# Substitutions in a minibinder against 3-deoxy-manno-octulosonate cytidylyltransferase

The target was a Planctomycetota 3-deoxy-manno-octulosonate cytidylyltransferase, a type of enzyme that activates the sugar Kdo for lipopolysaccharide synthesis.

Target sequence: MDQSAKGGRTMAVIAVIPARYASTRFPAKPLAADTGKPLIQHTWEQVRRAQRVDRVIVATDDDRIADAVASFGAEARLTRADHPNGTCRVAEVAGGMGLADDDLVLNVQGDEPELDPAVLDRLVARMERCGRSSVDTRGSCRSARPDALARSREAGVPGGDPGMNTPDPRVGQPLPPCDIGTLACPFPADSPAEGPGSPKDPNCVKVVLDAAGRALYFSRSLLPYPRGDRGAVLDPSRWLLHLGVYAFRPAVLAAITSSAAESPLAKAEALEQLAWLESGRTLAVEVVPPQPPGIDTPEDYAAFVARVRGGSAVLNTG

Starting binder sequence, 66 residues: GPPVVKITEEFIADWIAMRKAERAEKRAENAAKGLTPLERRLAEEEVEEDEEEDERTARTFEAILQ

Co-folded model of the target and the binder:
């Protein structure tokens, strides 16, 4: 192994879980504990099991959430109450930590009690392949190639049009640089063709990718439109469901959260990542196997409680 | 002990009251707008749909009590 390649620094991966008490439809959702543990604890337990995550912090503006988090042995940070979104709350925590430029900050929603920790490891690995902006500026030992420090192209990431653009078999090649990472999965094959949980559901965000596995667009509408099937969803697994987990370099996170620029697309879709795309940021998307649902609504929560009571373990630790 | 929340009869009653207050507030906001008759009808249909959904959700929470 080339001794000079590392520069003596190890990348830190910090997962931050934003959580708020207030909600119009489900007040106190992070503290809901009909399974025997509050929802935020389920999520924190999944995140801490990721092998590539070095530290997990719950970020909240509410003392009750902070107290609950401390009671199960987890780290909480109090943040300002007036953040417009969870990403800004995550940025406040990251900004106070003195992170190095090549460190990673993960934003993991607090309502993911069944999150598979392996997908976090996949996201970190994706960022390592493409996310380092400048890791060696002095080493002549890496001068022999145009992409010595560049992120690899992830040609063939399954996430575009299934069956039409086969994955590139050249595993392990560097990927193009990216600013931000996120996750997607195919809709389960047994998803409905219409209504809740389908690729047509406006509460399910669809993403389409370029050949290198970077996001071209996100939408609440059916995306892409299946013209050959006259708009019908015949095989739900042909669509990619965005999973609202993000990875950022600290400087990128600071930049995207300090701007007040208007984003017509983000406003129209109510999707903050569209503001980042509109401003020219690249979003790498790691495609993973289908994932359990998160907990958005009271109905989601009731179903989760029923799964735990019915003997279904909450992923691997139950 | 730590502040946790369970879906109890009291929680459901408070939740129902909160939802009723939110629908009433929405109706008051709609009444304060200069809506056309059609816009007023559509806004009221939205609140009525919320009421039906809230009733279904309350039954869902009641299932958790078991």

The site on the target combined loops and helices. One stretch, mostly loop, ran from S23 to P38 and included T24, R25, F26, L31, A33 and D34. A second began at T297 and continued into a helix bearing P298, E299, Y301 and A302. A smaller helical patch comprised R64, D67 and A68. The binder met this surface with an N-terminal loop and two helices.

Every effect on binding described here, like every structure, was predicted by computation and not measured. Each design was built from the current lead, initially the starting binder, and compared with it.

## E53W/T57N

The predicted effect of E53W/T57N, both in binder helix 2, was positive. E53 had formed a salt bridge with target R25, whereas W53 lay against R25, T297 and P298. Binder T57 had contacted target P298 and E299 and hydrogen-bonded to the latter; N57 stayed against P298 and bonded to the E299 backbone. Elsewhere, binder E22 gained contact with target T24, and binder D54 lost its own salt bridge to R25.

An indole can cover both an arginine side chain and a proline ring, which may have been worth more than the lost ion pairs, although neither substitution was tested alone. This design became the current lead.

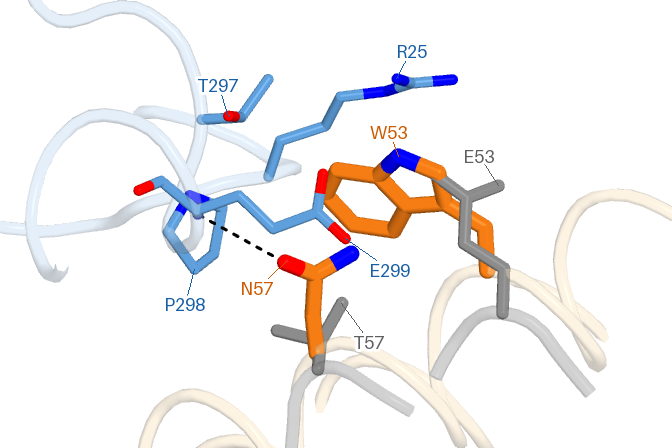
E53W and T57N beside target R25, T297, P298 and E299, with old side chains in gray, new ones in orange and target residues in blue. In every panel, a dashed line is a polar contact in that particular model; a bond that most other predictions lack is treated as absent in the text.

## P2Q/K6H

P2Q/K6H, in the binder's N-terminal loop, had a neutral predicted effect. P2 had only grazed target S71, while Q2 rested against P38 and S71 and hydrogen-bonded to Q41. Binder K6 had made marginal contact with target A33 and D34 in this comparison; H6 bonded to the A33 backbone and lay against D34. The added hydrogen bonds brought no evident gain, perhaps because they replaced similar bonds to water. Neither substitution was kept.

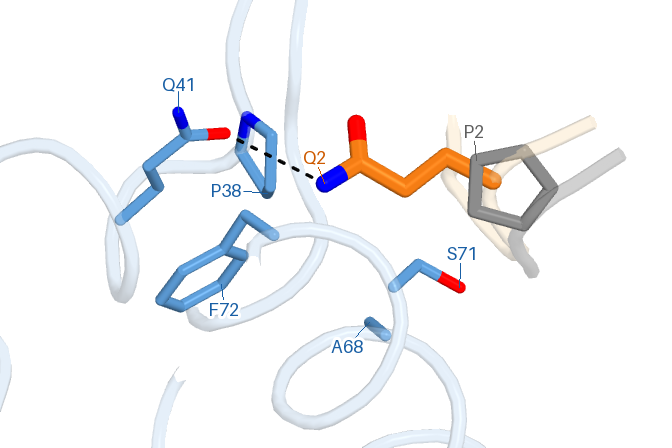
P2Q with target P38, Q41, A68, S71 and F72.

## M18F/N57I

Combining M18F in helix 1 with N57I in helix 2 gave a negative predicted effect. Binder M18 had rested on target P27, but F18 met T24 instead, and binder E22 lost its contact with T24. I57 remained against target P298 but could not make the side-chain hydrogen bond to the E299 backbone, and binder W53 lost contact with target T297.

The rigid phenyl ring may have displaced E22, or the branched isoleucine may have shifted helix 2. The two possibilities could not be separated, and the current lead was retained.

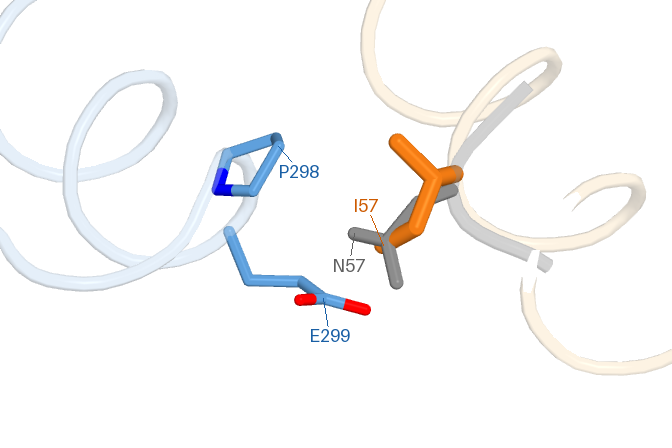
N57I with target P298 and E299.

## N57G

For N57G, the predicted effect was neutral. Removing this helix 2 side chain eliminated the hydrogen bond to the target E299 backbone and left only faint contact with P298 and E299. Meanwhile, binder K6 settled against target D34 and binder T60 against P298. Either the asparagine contributed little or these contacts made up for it. The current lead kept N57.

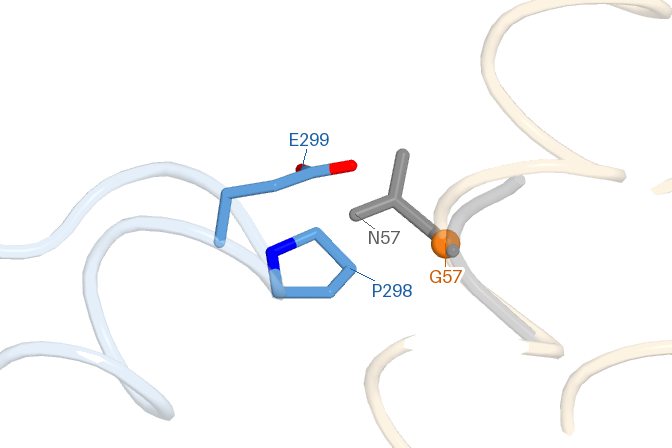
N57G with target P298 and E299.

## I7K

I7K, in the N-terminal loop, had a strongly negative predicted effect. Binder I7 had fitted against target D34 and Y301, with its backbone hydrogen-bonded to D34. The lysine variant could not be placed reliably on the target, so its contacts were unknown. Although lysine might seem a natural partner for aspartate, the result suggested that this position needed a compact nonpolar side chain beside the Y301 ring. The substitution was dropped.

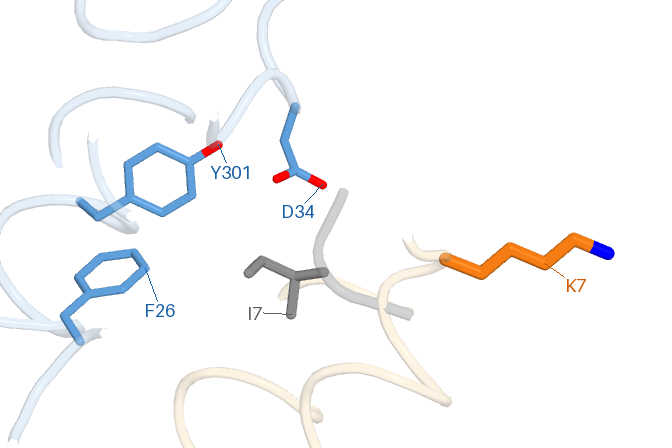
I7K, with the variant laid onto the earlier design's pose, beside target F26, D34 and Y301.

## E22Y

The predicted effect of E22Y, in helix 1, was positive. Both the glutamate and the tyrosine contacted target T24, so the partner stayed the same. The other difference was that binder R19 no longer sat close to the like charge of target R25.

The aromatic ring may have offered the threonine a broader, uncharged surface, and reduced repulsion between the arginines may also have helped. Y22 joined W53 and N57 in the current lead.

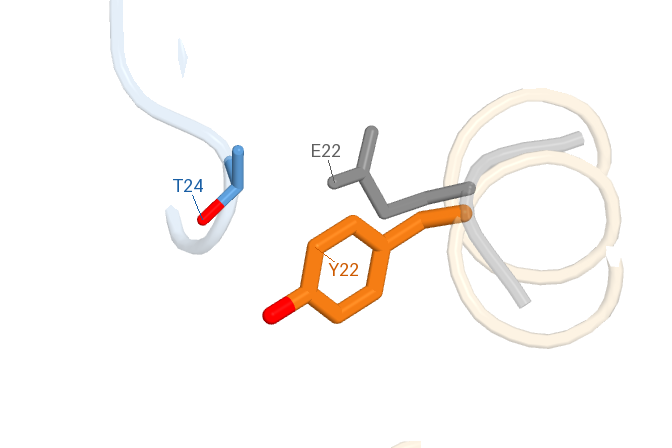
E22Y with target T24.

## W15A/N57R

W15A in helix 1, together with N57R in helix 2, produced a large negative predicted effect. Binder W15 had hydrogen-bonded to the backbone of target R25 and leaned on P27, while N57 had engaged P298 and the E299 backbone. No dependable arrangement of the complex emerged for the variant.

Alanine removes both the surface of the indole and its hydrogen-bond donor. Since position 57 had tolerated glycine, loss of W15 was a plausible cause, but a long, charged arginine could have been disruptive in its own right. Neither substitution was carried forward.

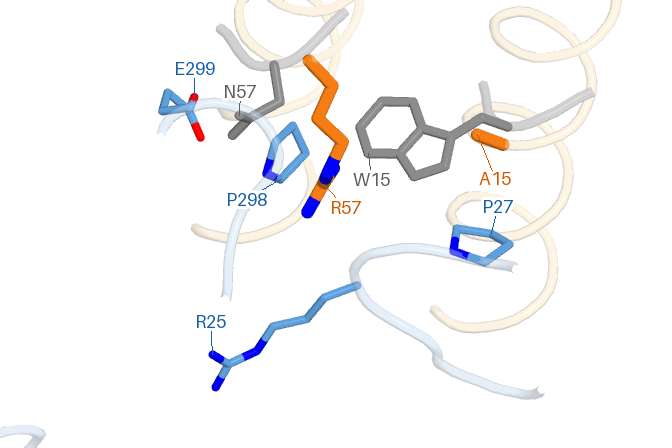
W15A and N57R with target R25, P27, P298 and E299.

## N57G in the Y22 background

Made in the current lead containing Y22, N57G was again neutral in its predicted effect. Glycine gave up the hydrogen bond to the target E299 backbone and scarcely reached P298 or E299. This time no other contacts appeared in compensation, which strengthened the inference that the asparagine side chain was dispensable. It also pointed indirectly to W53 as the source of the earlier gain, without isolating it. N57 stayed in place.

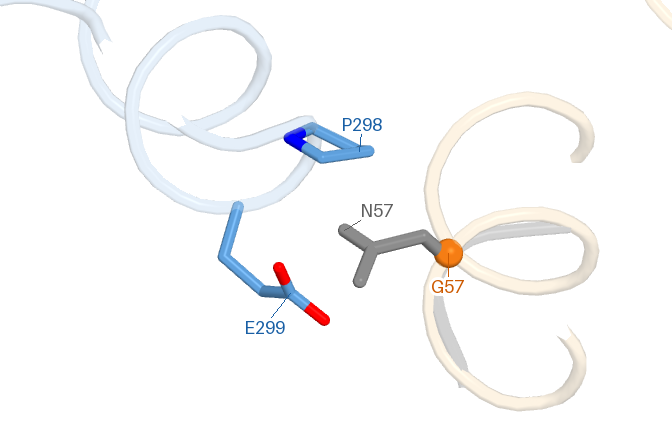
N57G beside target P298 and E299.

## I7W/F61H

The predicted effect was strongly negative for I7W/F61H, which altered the N-terminal loop and helix 2. W7 contacted target F26, abandoning the isoleucine's contacts with D34 and Y301 and the backbone hydrogen bond to D34. Binder F61 had lain against target F26 and P298; H61 kept F26 but exchanged P298 for Y301.

The changes spread across the interface. Binder P3 lost target R64, binder F11 lost F26, and W15 lost its bond to the R25 backbone. Binder R19 again approached the like charge of R25. A new salt bridge from binder D50 to R25 and a contact from T60 to target A302 did not offset the losses. An oversized residue at 7, a more polar ring at 61, or both may have shifted the binder on the site. The design was set aside.

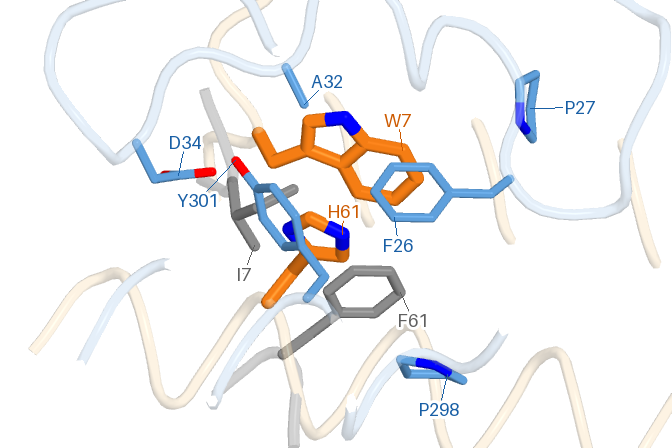
I7W and F61H with target F26, P27, A32, D34, P298 and Y301.

## V5I

V5I left predicted binding essentially unchanged. In the N-terminal loop, both valine and isoleucine contacted target A28 and L31 and formed backbone-to-backbone hydrogen bonds with L31 and A33. The larger side chain also reached A32, and binder I7 gained contact with target F26. The preserved main-chain pairing probably mattered more here than an additional carbon. The current lead retained V5.

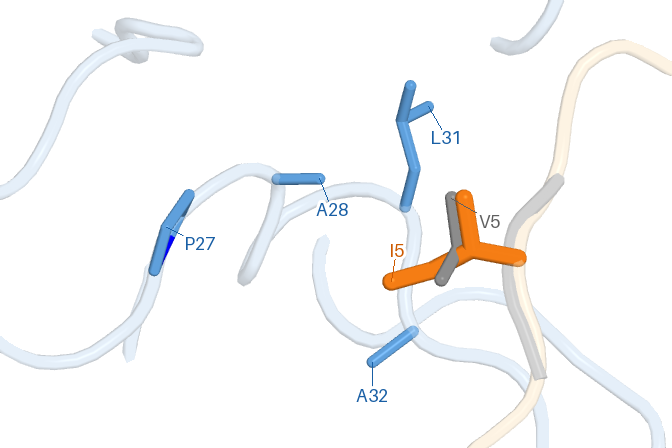
V5I with target P27, A28, L31 and A32.

## I64R

A large negative predicted effect followed from I64R, near the end of helix 2. Binder I64 had nestled against target D34, Y301 and A302, whereas the arginine kept only A302. Binder W15 gained contact with target P298, but this did not compensate.

I64 shared its partners D34 and Y301 with binder I7, so the two isoleucines appeared to close over the same patch. A flexible, charged side chain was probably a poor replacement in that role, even with an aspartate nearby. I64 was kept.

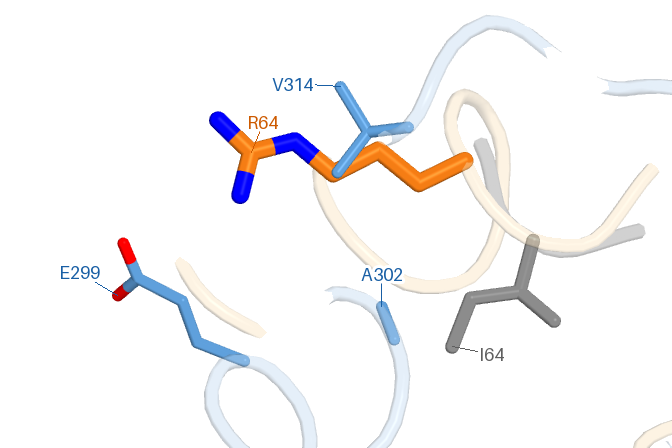
I64R, with the old binder laid onto the new pose, beside target E299, A302 and V314.

## I7K/N57T

I7K/N57T was strongly negative in its predicted effect. In the current lead, binder I7 engaged target D34 and Y301, and N57 engaged P298 and E299. The position of the variant on the target was too uncertain to assign new contacts. Threonine had been accommodated at 57 in the starting binder, while I7K alone had already caused a similar loss, making the lysine the likely cause. The current lead was unchanged.

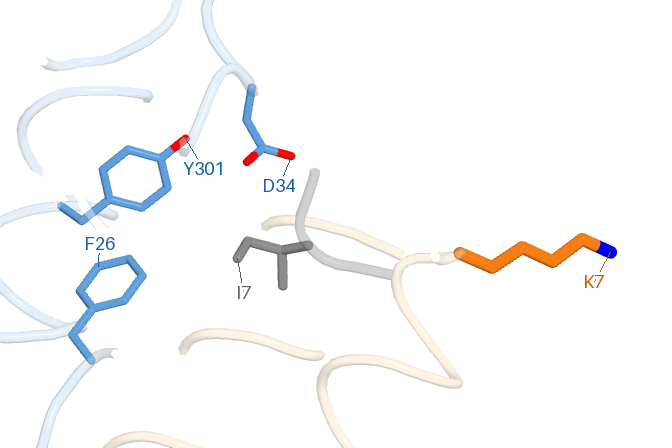
I7K beside target F26, D34 and Y301, with the variant superimposed on the earlier design's pose.

## V4S

V4S, in the N-terminal loop, had no appreciable predicted effect. Binder V4 had rested on target A33 and P38, while serine only brushed L31 and A33. Binder I7 gained contact with target F26. Tolerance of a smaller, polar residue suggested that the valine side chain contributed little, in contrast to I7 further along the same loop. The substitution was not adopted.

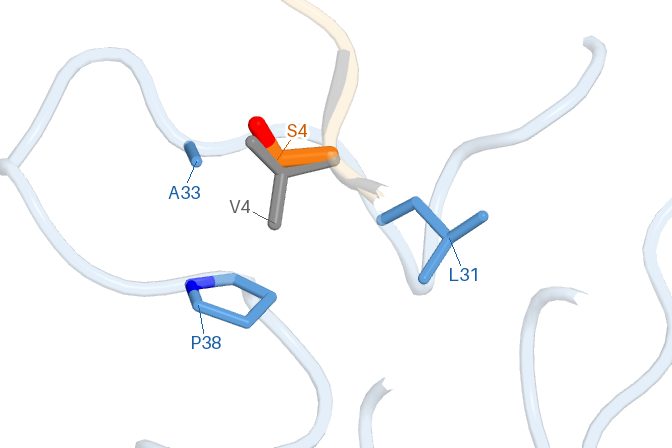
V4S with target L31, A33 and P38.

## T60A

The predicted effect of T60A, in helix 2, was large and positive. Threonine and alanine both lay against target E299. Elsewhere, binder W15 gained contact with target P298, and binder F11 lost contact with F26.

These small differences did not explain the size of the effect. Alanine favors helices more than the β-branched threonine does and has no hydroxyl to desolvate, so it may have stabilized helix 2 or eased its fit against the target. A60 was incorporated into the current lead.

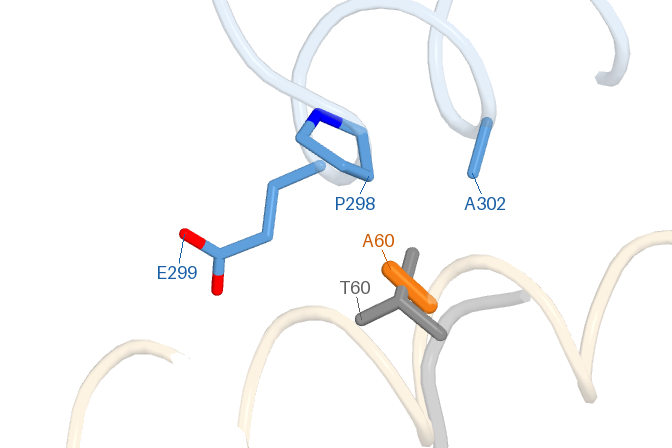
T60A with target P298, E299 and A302.

## P3M/R56N

P3M in the N-terminal loop and R56N in helix 2 together had a neutral predicted effect. Binder P3 had touched target D67 and A68, whereas M3 reached target R64. Binder R56 had formed a salt bridge with target E299; N56 made no consistent contact, and neighboring N57 no longer rested against E299. Unless the substitutions offset one another, neither the proline contacts nor the salt bridge appeared essential. Neither change was kept.

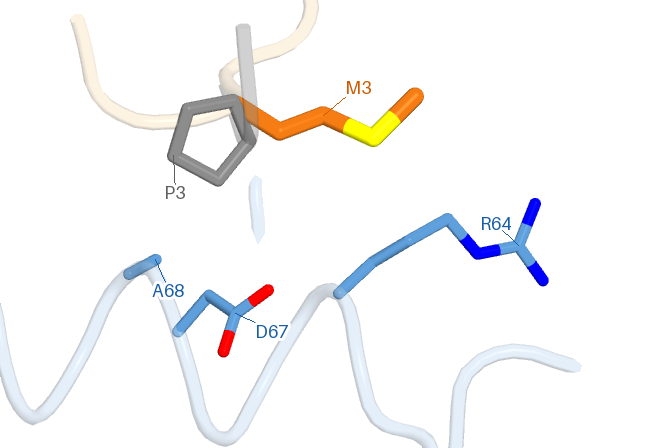
P3M with target R64, D67 and A68.

## E22Y/E53W/T57N/T60A

The best design overall carried E22Y/E53W/T57N/T60A. Relative to the starting binder, the predicted effect was strongly positive, and the interface was modelled with confidence.

Final binder sequence: GPPVVKITEEFIADWIAMRKAYRAEKRAENAAKGLTPLERRLAEEEVEEDEEWDERNARAFEAILQ

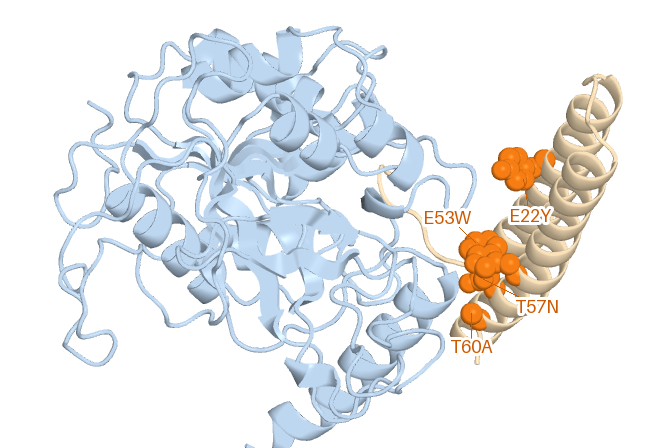
The whole final complex, with the target in pale blue, the binder in pale orange and the side chains that differ from the start as orange spheres.

## What the target wants from a binder

The predictions favored compact nonpolar side chains against target D34 and Y301, supplied by binder I7 and I64, together with a loop whose backbone at position 5 paired with target L31 and A33. They also favored aromatic residues around the target's T24–P27 loop and P298: Y22 against T24, and W53, introduced with N57, across R25, T297 and P298. Binder W15 and F61 appeared worth preserving, as did M18, although each was changed only alongside another residue. At position 60, facing target E299, alanine was much preferred to threonine.

Binder positions 2 to 6 and 56 tolerated the substitutions tried, and 57 tolerated glycine, so extra contacts or polar bonds there were a poor guide to predicted binding. The clearest thing to avoid was a long, positively charged side chain at 7 or 64, despite the neighboring target aspartate. The predictions also disfavored the pairs I7W/F61H, W15A/N57R and, less severely, M18F/N57I.